The starting design is an antibody Fv directed at the double-stranded RNA-binding (DRBM) domain of ribonuclease 3 from Leifsonia xyli subsp. xyli. As modelled, it does not settle into any reliable position on that target. Every structure and every effect on binding described here is predicted by computation, and none is measured.

Target sequence: DPKTSLQEAAAHHGAGQPVYTVINTGPDHSKTFHATVDVGGLVTASGEGTSKKQAEMAAALSAWTALTN

Starting design: VH: QVQLVQSGAEVKKPGSSVKVSCKASGYTSDEYRYSWVRQAPGQGLEYLGYIIPIQDTANYNDKFKGRVTITADKSTSTAYMELSSLRSEDTAVYYCARNDHDGGIVTINVWGQGTMVTVSS VL: DVVMTQSPLSLPVTLGQPASISCRSSQSLLLGNGLTLLYWFQQRPGQSPRRLIYKVSNRDSGVPDRFSGSGSGTDFTLKISRVEAEDVGVYYCMQGAHFPLTFGQGTKLEIK

Backbone model:
């Protein structure tokens, strides 16, 4: 689970809980969700998906990669 | 080019609070982060915390536990730092700084002119 | 908190001669993506800090090429190849890899 993994990596870097912001675009029946995550002001990343959860997981994976991989 | 302009110097009594403002001019976006750093006279630099205005969230150095509050007003491109329960050791120049964006990595690049806060009886 | 230790704290230098400032961190500043988040700032007397070097070795725009940064992991160096009068001030290293961000104690560069 990318969000759980990011939370662990954030703790290693002294940052608190990752903070997500999600917006959506597109018609009501075909929305695209855009998430941005901040990790203690050290790293930001973004992700997209067809739901809030998918977008957040994509952003979390990107931020986790920057911190650990 | 972004410039950060801070409010003027303040003289405060112990136990009171101070609120310093930092207005960004030039290109303005609430996607940028504002950090606050202070420097006691003749001393080094000490990080207080930051805010990300679009997320309306802030994070603070635990050293200032419960005494610092950082906020922002997106409509005016202004960040604020409030320090309460002031003591003489809080006498310092307080800087706001703006993070630049570099491939997802956030750092400090642009500094305001500083605001001298003097705490004296 | 990650402790940043600078050496020396006072650095008198003859004009035109090289200067070197060491900065060591108590933890690795290397991220998983291969970047090392170590920065150098210059503070001239009476002025706000100015970023000189970002991510170990990259000079900011307008910084003379006599300034260079190097290092890896926990051990970093700022060098000035030929000190000029305008270089007087205090130099700080800062790490960006761990919250809270932390600075070294500063190195005061003076012309002797």
């Amino acid at each position: 689970d990318p969000k759980t993994s990011l939370q662990e990596a954030a703790a290693h870097h002294g940052a608190g809980q990752p903070v997500y912001t999600v917006i959506n675009t597109g018609p009501d029946h075909s929305k695209t969700f855009h998430a941005t995550v901040d990790v203690g002001g050290l790293v930001t990343a973004s992700g997209e998906g067809t739901s809030k959860k998918q977008a957040e997981m994509a952003a979390a994976l990107s931020a986790w990669t920057a911190l650990t991989n | 080019q972004v410039q950060l302009v801070q409010s003027g110097a303040e003289v405060k009594k112990p136990g009171s609070s101070v609120k310093v403002s930092c207005k960004a001019s030039g290109y303005t976006s609430d996607e940028y982060r504002y950090s606050w750093v202070r420097q006691a006279p003749g001393q080094g630099l000490e990080y207080l915390g930051y805010i990300i205005p679009i997320q309306d969230t802030a994070n603070y150095n635990d050293k200032f536990k419960g005494r610092v509050t950082i906020t922002a007003d997106k409509s005016t491109s202004t960040a604020y730092m409030e320090l309460s329960s002031l003591r003489s050791e809080d006498t310092a120049v307080y800087y706001c700084a703006r993070n630049d964006h570099d491939g997802g990595i956030v750092t400090i690049n642009v500094w305001g002119q500083g605001t001298m806060v003097t705490v004296s009886s | 908190d990650v402790v940043m230790t600078q050496s020396p704290l006072s650095l008198p230098v003859t004009l035109g001669q090289p200067a070197s400032i060491s900065c060591r961190s108590s933890q690795s500043l290397l991220l998983g993506n291969g970047l090392t988040l170590l920065y150098w700032f210059q503070q001239r007397p009476g002025q706000s800090p100015r970023r000189l070097i970002y991510k170990v070795s990259n000079r900011d725009s307008g910084v003379p090429d006599r300034f260079s940064g190097s290092g890896s992991g926990t051990d970093f160096t700022l060098k000035i190849s030929r000190v000029e009068a305008e270089d007087v001030g205090v130099y700080y290293c800062m790490q960006g890899a761990h919250f809270p961000l932390t600075f070294g104690q500063g190195t005061k560069l003076e012309i002797k």

Residues are numbered sequentially along each chain, not by an antibody scheme, and binder residues are marked VH or VL. Each variant is compared with the parent sequence, meaning the best design up to that point.

What happens with VH Gln55Phe + VL Asn33Val?

The variant scores below the parent sequence. Both substitutions trade a polar amide for a hydrophobic side chain, in CDR-H2 and CDR-L1 respectively. Neither design has a dependable placement, so contacts cannot explain the result.

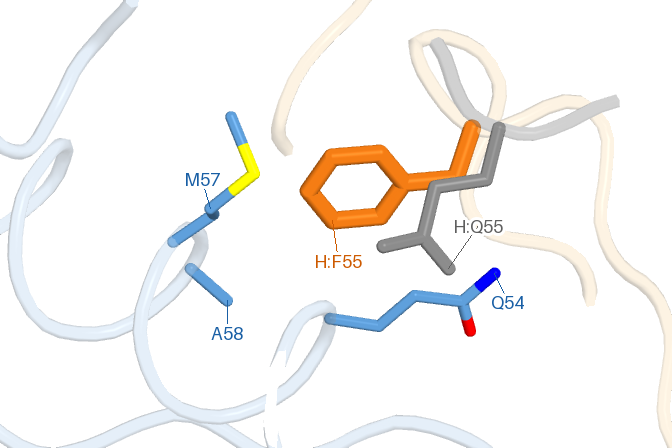
VH Gln55Phe near target Gln54, Met57 and Ala58, with the old binder overlaid on the new pose, the old side chain gray, the new one orange and target residues blue. Throughout, dashed lines are the polar contacts of just the one model drawn; the description keeps to bonds found in a majority of the models.

How does VL Gly32Tyr fare?

It underperforms in silico. A bulky ring replaces a flexible glycine in CDR-L1, and the binder's position stays uncertain.

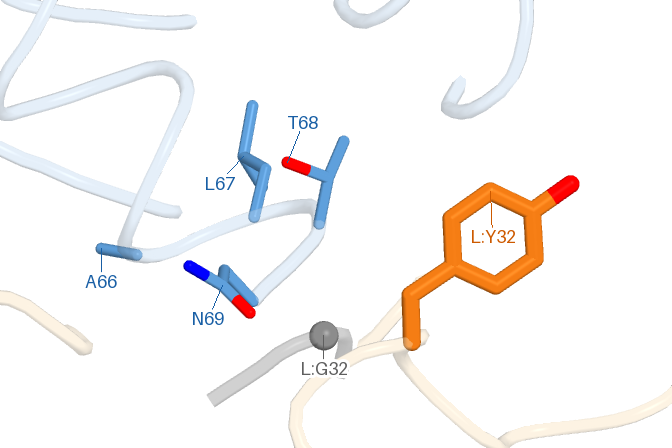
VL Gly32Tyr beside target Ala66, Leu67, Thr68 and Asn69.

What does VH Tyr50Arg do?

This variant scores below the parent sequence. Exchanging an aromatic ring in CDR-H2 for a long, positively charged side chain yields no trustworthy interface to interpret.

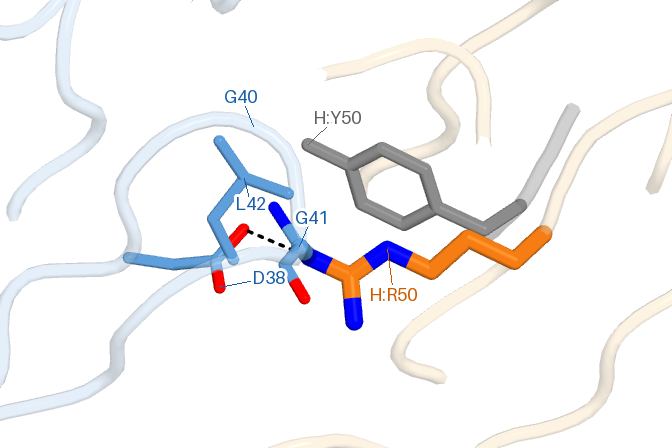
VH Tyr50Arg with target Asp38, Gly40, Gly41 and Leu42.

What about VL Gly32Ser?

Serine underperforms the parent's glycine in silico, with the placement still unresolved. Since a small and a large replacement both fall short, CDR-L1 may need glycine's backbone freedom here.

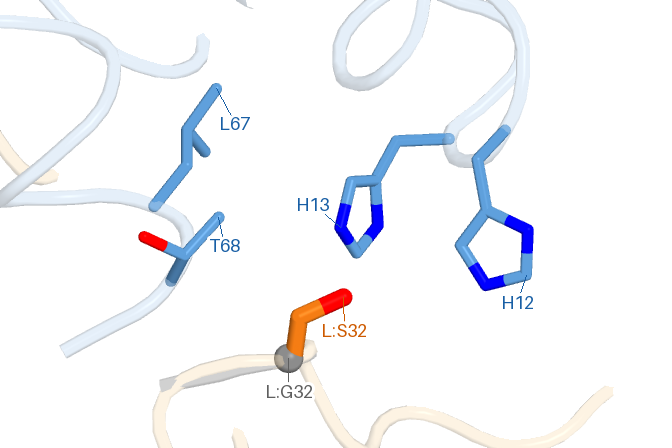
VL Gly32Ser near target His12, His13, Leu67 and Thr68, with the old binder overlaid on the new pose.

What is the effect of VL Gly96Glu + VL Ala97Glu?

The pair scores below the parent sequence, which is still the starting design. Two small CDR-L3 residues become larger and negatively charged, but without a settled pose the cause is unclear.

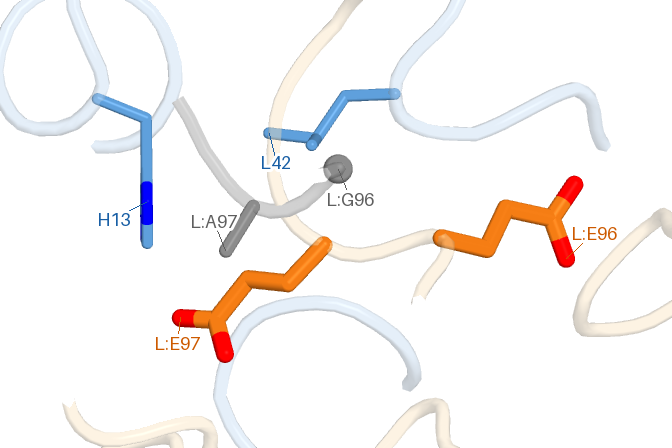
VL Gly96Glu + VL Ala97Glu beside target His13 and Leu42.

How does VL Leu101Arg fare?

It scores far above the parent sequence and is carried forward. The binder now takes a well-defined position, in which this CDR-L3 arginine hydrogen-bonds to the backbone of Gly41 in a target loop. Glycine leaves its backbone accessible, and arginine offers a long reach and hydrogen-bond donors that leucine's side chain lacks. That bond plausibly helps fix the binder's orientation.

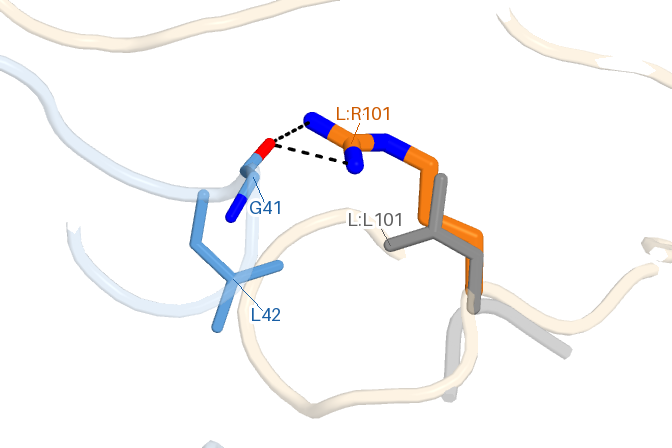
VL Leu101Arg with target Gly41 and Leu42.

What happens with VH Tyr50Asn?

The variant underperforms in silico by a wide margin. In the parent sequence, the tyrosine lies against target Gly40 and Gly41 and hydrogen-bonds to the Gly41 backbone. Asparagine bonds to the Gly40 backbone instead and gives up the packing. The salt bridge from VH Arg33 to target Asp38 also disappears, as does the contact of VH His101 with target Thr44. A hydrogen bond alone seems a poor substitute for a ring covering this glycine loop.

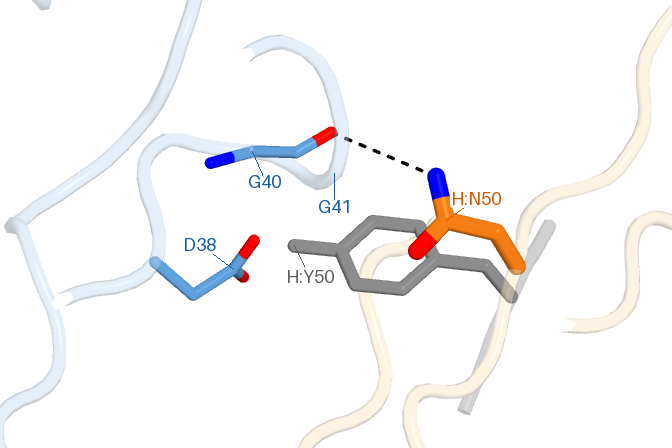
VH Tyr50Asn beside target Asp38, Gly40 and Gly41.

What does VH Val106Tyr do?

It scores far below the parent sequence. This CDR-H3 valine nestles against target Gly41, Leu42, Val43 and Thr44, and its backbone hydrogen-bonds to that of Leu42. Tyrosine keeps only the Thr44 contact. Elsewhere, VH Tyr50 gains a hydrogen bond to target Asp38 and VH Thr57 meets target Val19, while VH His101 leaves target Thr44. The ring is probably too large to let the loop lie along the target strand.

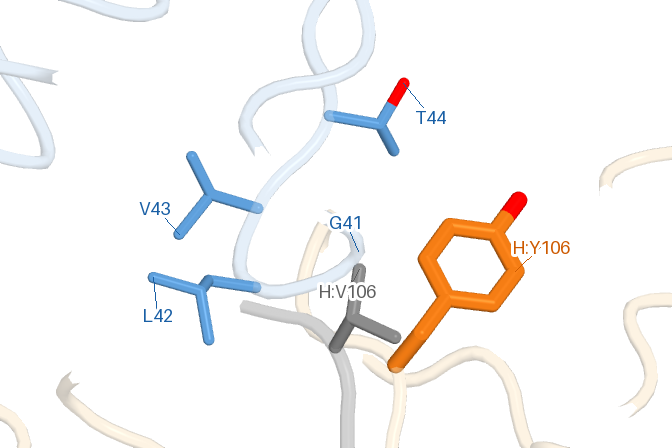
VH Val106Tyr with target Gly41, Leu42, Val43 and Thr44.

And VH Val106Lys?

Lysine heavily underperforms valine in silico. The close fit along target Gly41 to Thr44 gives way to a complex with no reliable arrangement. A long, charged side chain likely suits this snug site poorly.

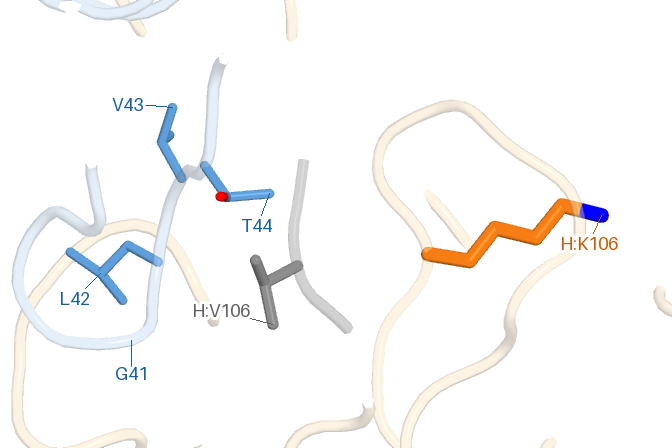
VH Val106Lys overlaid on the parent's pose, beside target Gly41 to Thr44.

What is the effect of VL Leu31Gln?

The variant scores far below the parent sequence. The CDR-L1 leucine only grazes target His13, Ala66 and Leu67, yet with glutamine the binder's position becomes uncertain. Such light contacts do not explain so large a drop, though a hydrophobic residue may help shape the loop.

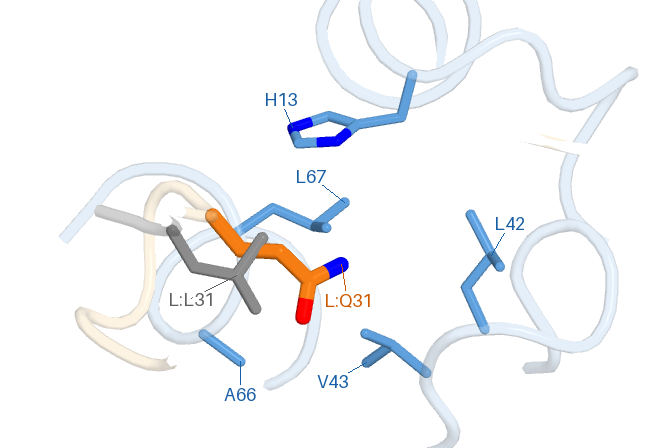
VL Leu31Gln overlaid on the parent's pose, near target His13, Leu42, Val43, Ala66 and Leu67.

How does VH Val106Asn compare?

It falls far below the parent sequence in silico and has no dependable pose. Asparagine is close to valine in size, so bulk cannot be the only issue along target Gly41 to Thr44. Taken with tyrosine and lysine, it suggests a need for a compact, hydrophobic side chain, perhaps aided by valine's preference for an extended backbone.

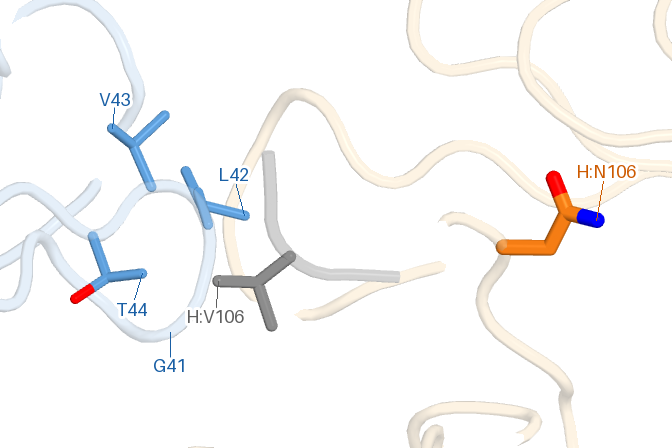
VH Val106Asn superimposed on the parent's pose, with target Gly41 to Thr44.

What happens with VH Arg33Lys + VH His101Trp?

Together they score far below the parent sequence. Beforehand, VH Arg33 in CDR-H1 forms a salt bridge with target Asp38, and VH His101 in CDR-H3 rests on target Thr44. Afterwards, the binder cannot be placed reliably. Lysine keeps the charge but lacks arginine's forked hydrogen-bonding group, and tryptophan may crowd the strand. Either or both could be responsible.

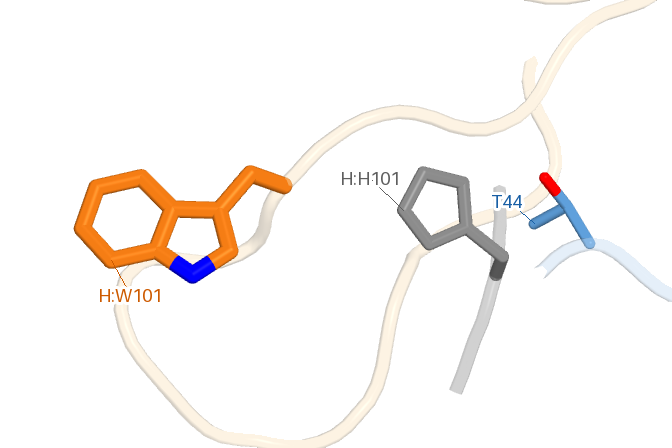
VH His101Trp overlaid on the parent's pose, beside target Thr44.

What about VH Tyr50His + VL Phe99Thr?

This variant greatly underperforms in silico, and its placement is unresolved. In the parent sequence, VH Tyr50 covers target Gly40 and Gly41, while VL Phe99 in CDR-L3 shares a backbone hydrogen bond with target His13. The result fits the other losses on replacing VH Tyr50, but the two substitutions cannot be separated here.

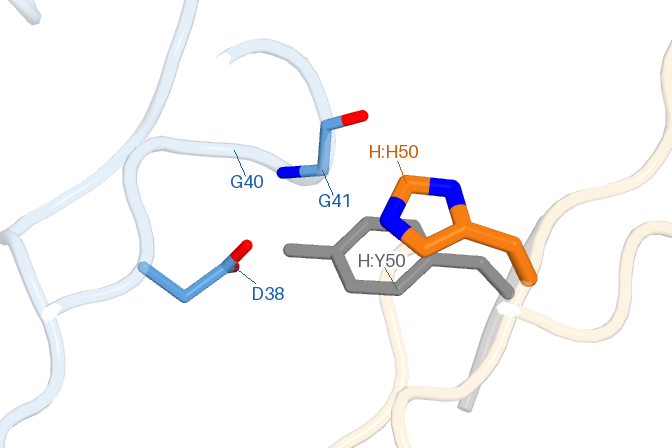
VH Tyr50His superimposed on the parent's pose, with target Asp38, Gly40 and Gly41.

What does VH Gly104Leu do?

It outperforms the parent sequence in silico and is kept. The CDR-H3 glycine offers only a backbone hydrogen bond to the backbone of target Thr44. Leucine preserves that bond and adds packing against Thr44 and Ala45, while VH Thr57 picks up a contact with target Val19. The gain plausibly comes from covering more of the strand without disturbing the backbone pairing.

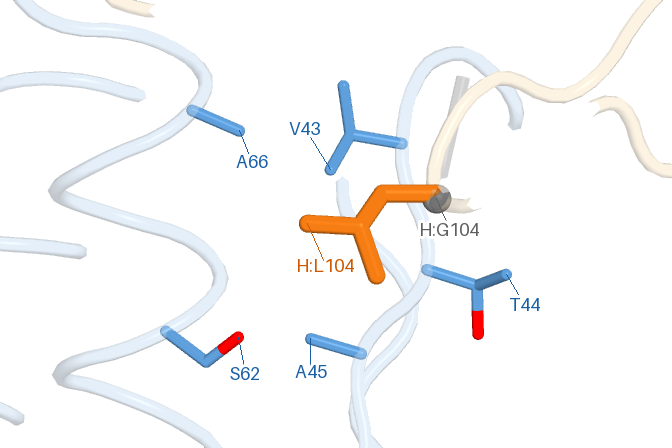
VH Gly104Leu with target Val43, Thr44, Ala45, Ser62 and Ala66.

And VH Leu104Phe?

Phenylalanine scores below leucine, which stays. The backbone bond to target Thr44 and the contact with Ala45 survive, but the ring trades packing on Thr44 for packing on Ala66 in a target helix. A branched aliphatic side chain appears to follow the strand better than a flat ring does.

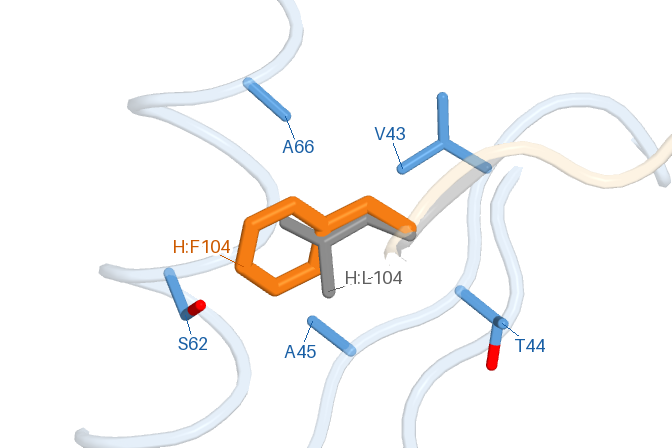
VH Leu104Phe beside target Val43, Thr44, Ala45, Ser62 and Ala66.

How does VH Val106Glu + VL Gly32Ser fare?

The pair scores far below the parent sequence and leaves no credible pose. Glutamate puts a charge where valine fits against target Gly41 to Thr44, and serine replaces a glycine whose backbone bonds to that of target Leu67. Both positions have responded poorly to single substitutions, so both may contribute.

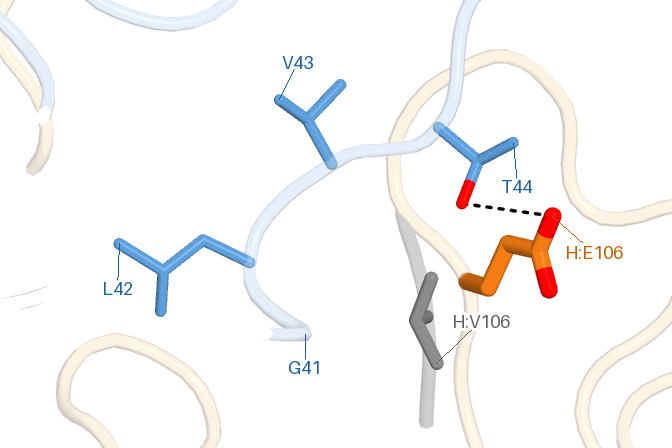
VH Val106Glu with target Gly41, Leu42, Val43 and Thr44.

What is the effect of VL Gly96Phe?

It underperforms sharply in silico. This CDR-L3 glycine just brushes target Leu42, and with phenylalanine the binder's position is no longer well defined. There may be no room for a ring, or the loop may need a conformation that favors glycine.

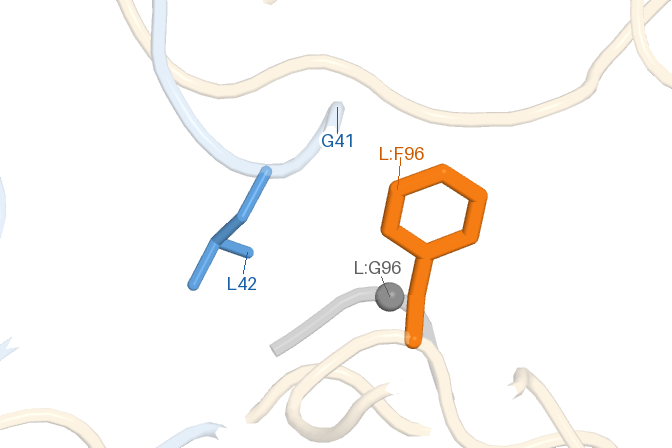
VL Gly96Phe beside target Gly41 and Leu42.

What happens with VH His101Leu + VL His98Tyr?

The variant scores above the parent sequence, and both substitutions are carried forward. VH Leu101 rests on target Thr44, as the histidine does. In CDR-L3, VL His98 only skims target His12, His13 and Leu42, whereas tyrosine sits against His13. VL Leu31 also closes onto target Leu67, while VH Gln55 loses its hydrogen bond and packing with target Thr21. Closer contact with the target's helices may outweigh that loss, but neither substitution can be credited alone.

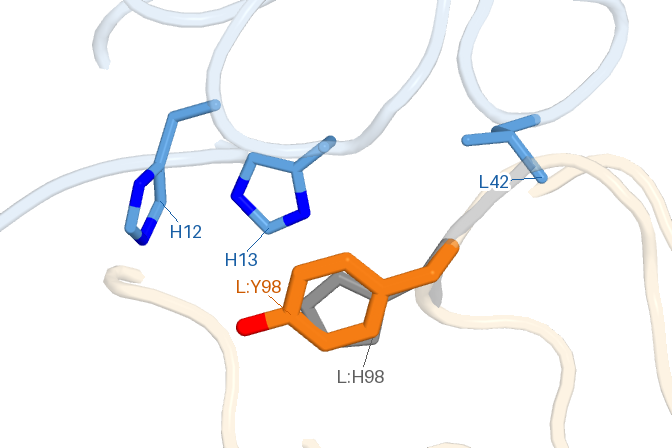
VL His98Tyr with target His12, His13 and Leu42.

Which design comes out best overall?

It is the one carrying VH His101Leu + VH Gly104Leu + VL His98Tyr + VL Leu101Arg. It scores far above the starting design, and its interface is predicted with confidence.

Final design: VH: QVQLVQSGAEVKKPGSSVKVSCKASGYTSDEYRYSWVRQAPGQGLEYLGYIIPIQDTANYNDKFKGRVTITADKSTSTAYMELSSLRSEDTAVYYCARNDLDGLIVTINVWGQGTMVTVSS VL: DVVMTQSPLSLPVTLGQPASISCRSSQSLLLGNGLTLLYWFQQRPGQSPRRLIYKVSNRDSGVPDRFSGSGSGTDFTLKISRVEAEDVGVYYCMQGAYFPRTFGQGTKLEIK

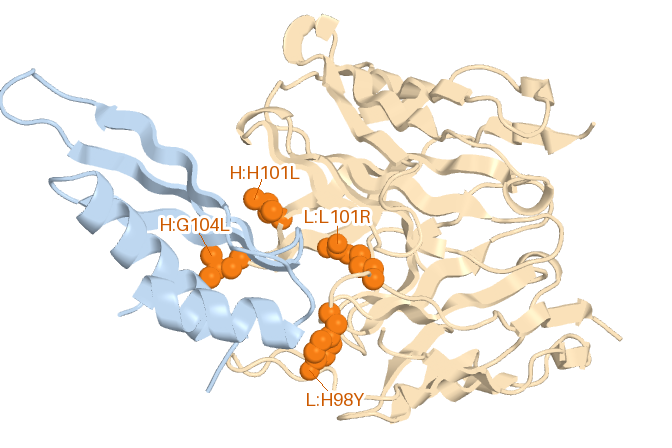
The whole final complex, with the target pale blue, the binder pale orange and the side chains that differ from the start as orange spheres.

What does this target want from a binder?

The predictions favor a binder that hydrogen-bonds to the target's exposed backbone and packs closely around those bonds. At the target's Gly40 and Gly41 loop, they favor a long donor, VL Arg101, and a hydroxyl-bearing ring, VH Tyr50. Nearby, target Asp38 takes a salt bridge from VH Arg33 and packing from VH Ile52.

Along the target strand from Leu42 to Ala45, the preference is for aliphatic side chains: a compact valine at VH 106 and leucine at VH 104, both paired with the strand through their backbones, with VH Leu101 alongside. At the target's helices, VL Ala97, Tyr98 and Phe99 engage His13 through backbone bonds and aromatic packing, while VL Leu31, Gly32 and Asn33 meet Ala66 and Leu67.

The predictions disfavor bulky, polar or charged residues at VH 106, replacement of VH Tyr50, phenylalanine in place of VH Leu104, and glutamine at VL 31. They also favor keeping the glycines at VL 32 and VL 96. A residue that makes little contact is not necessarily free to change, and added bulk appears to pay when it preserves the backbone bonds already in place.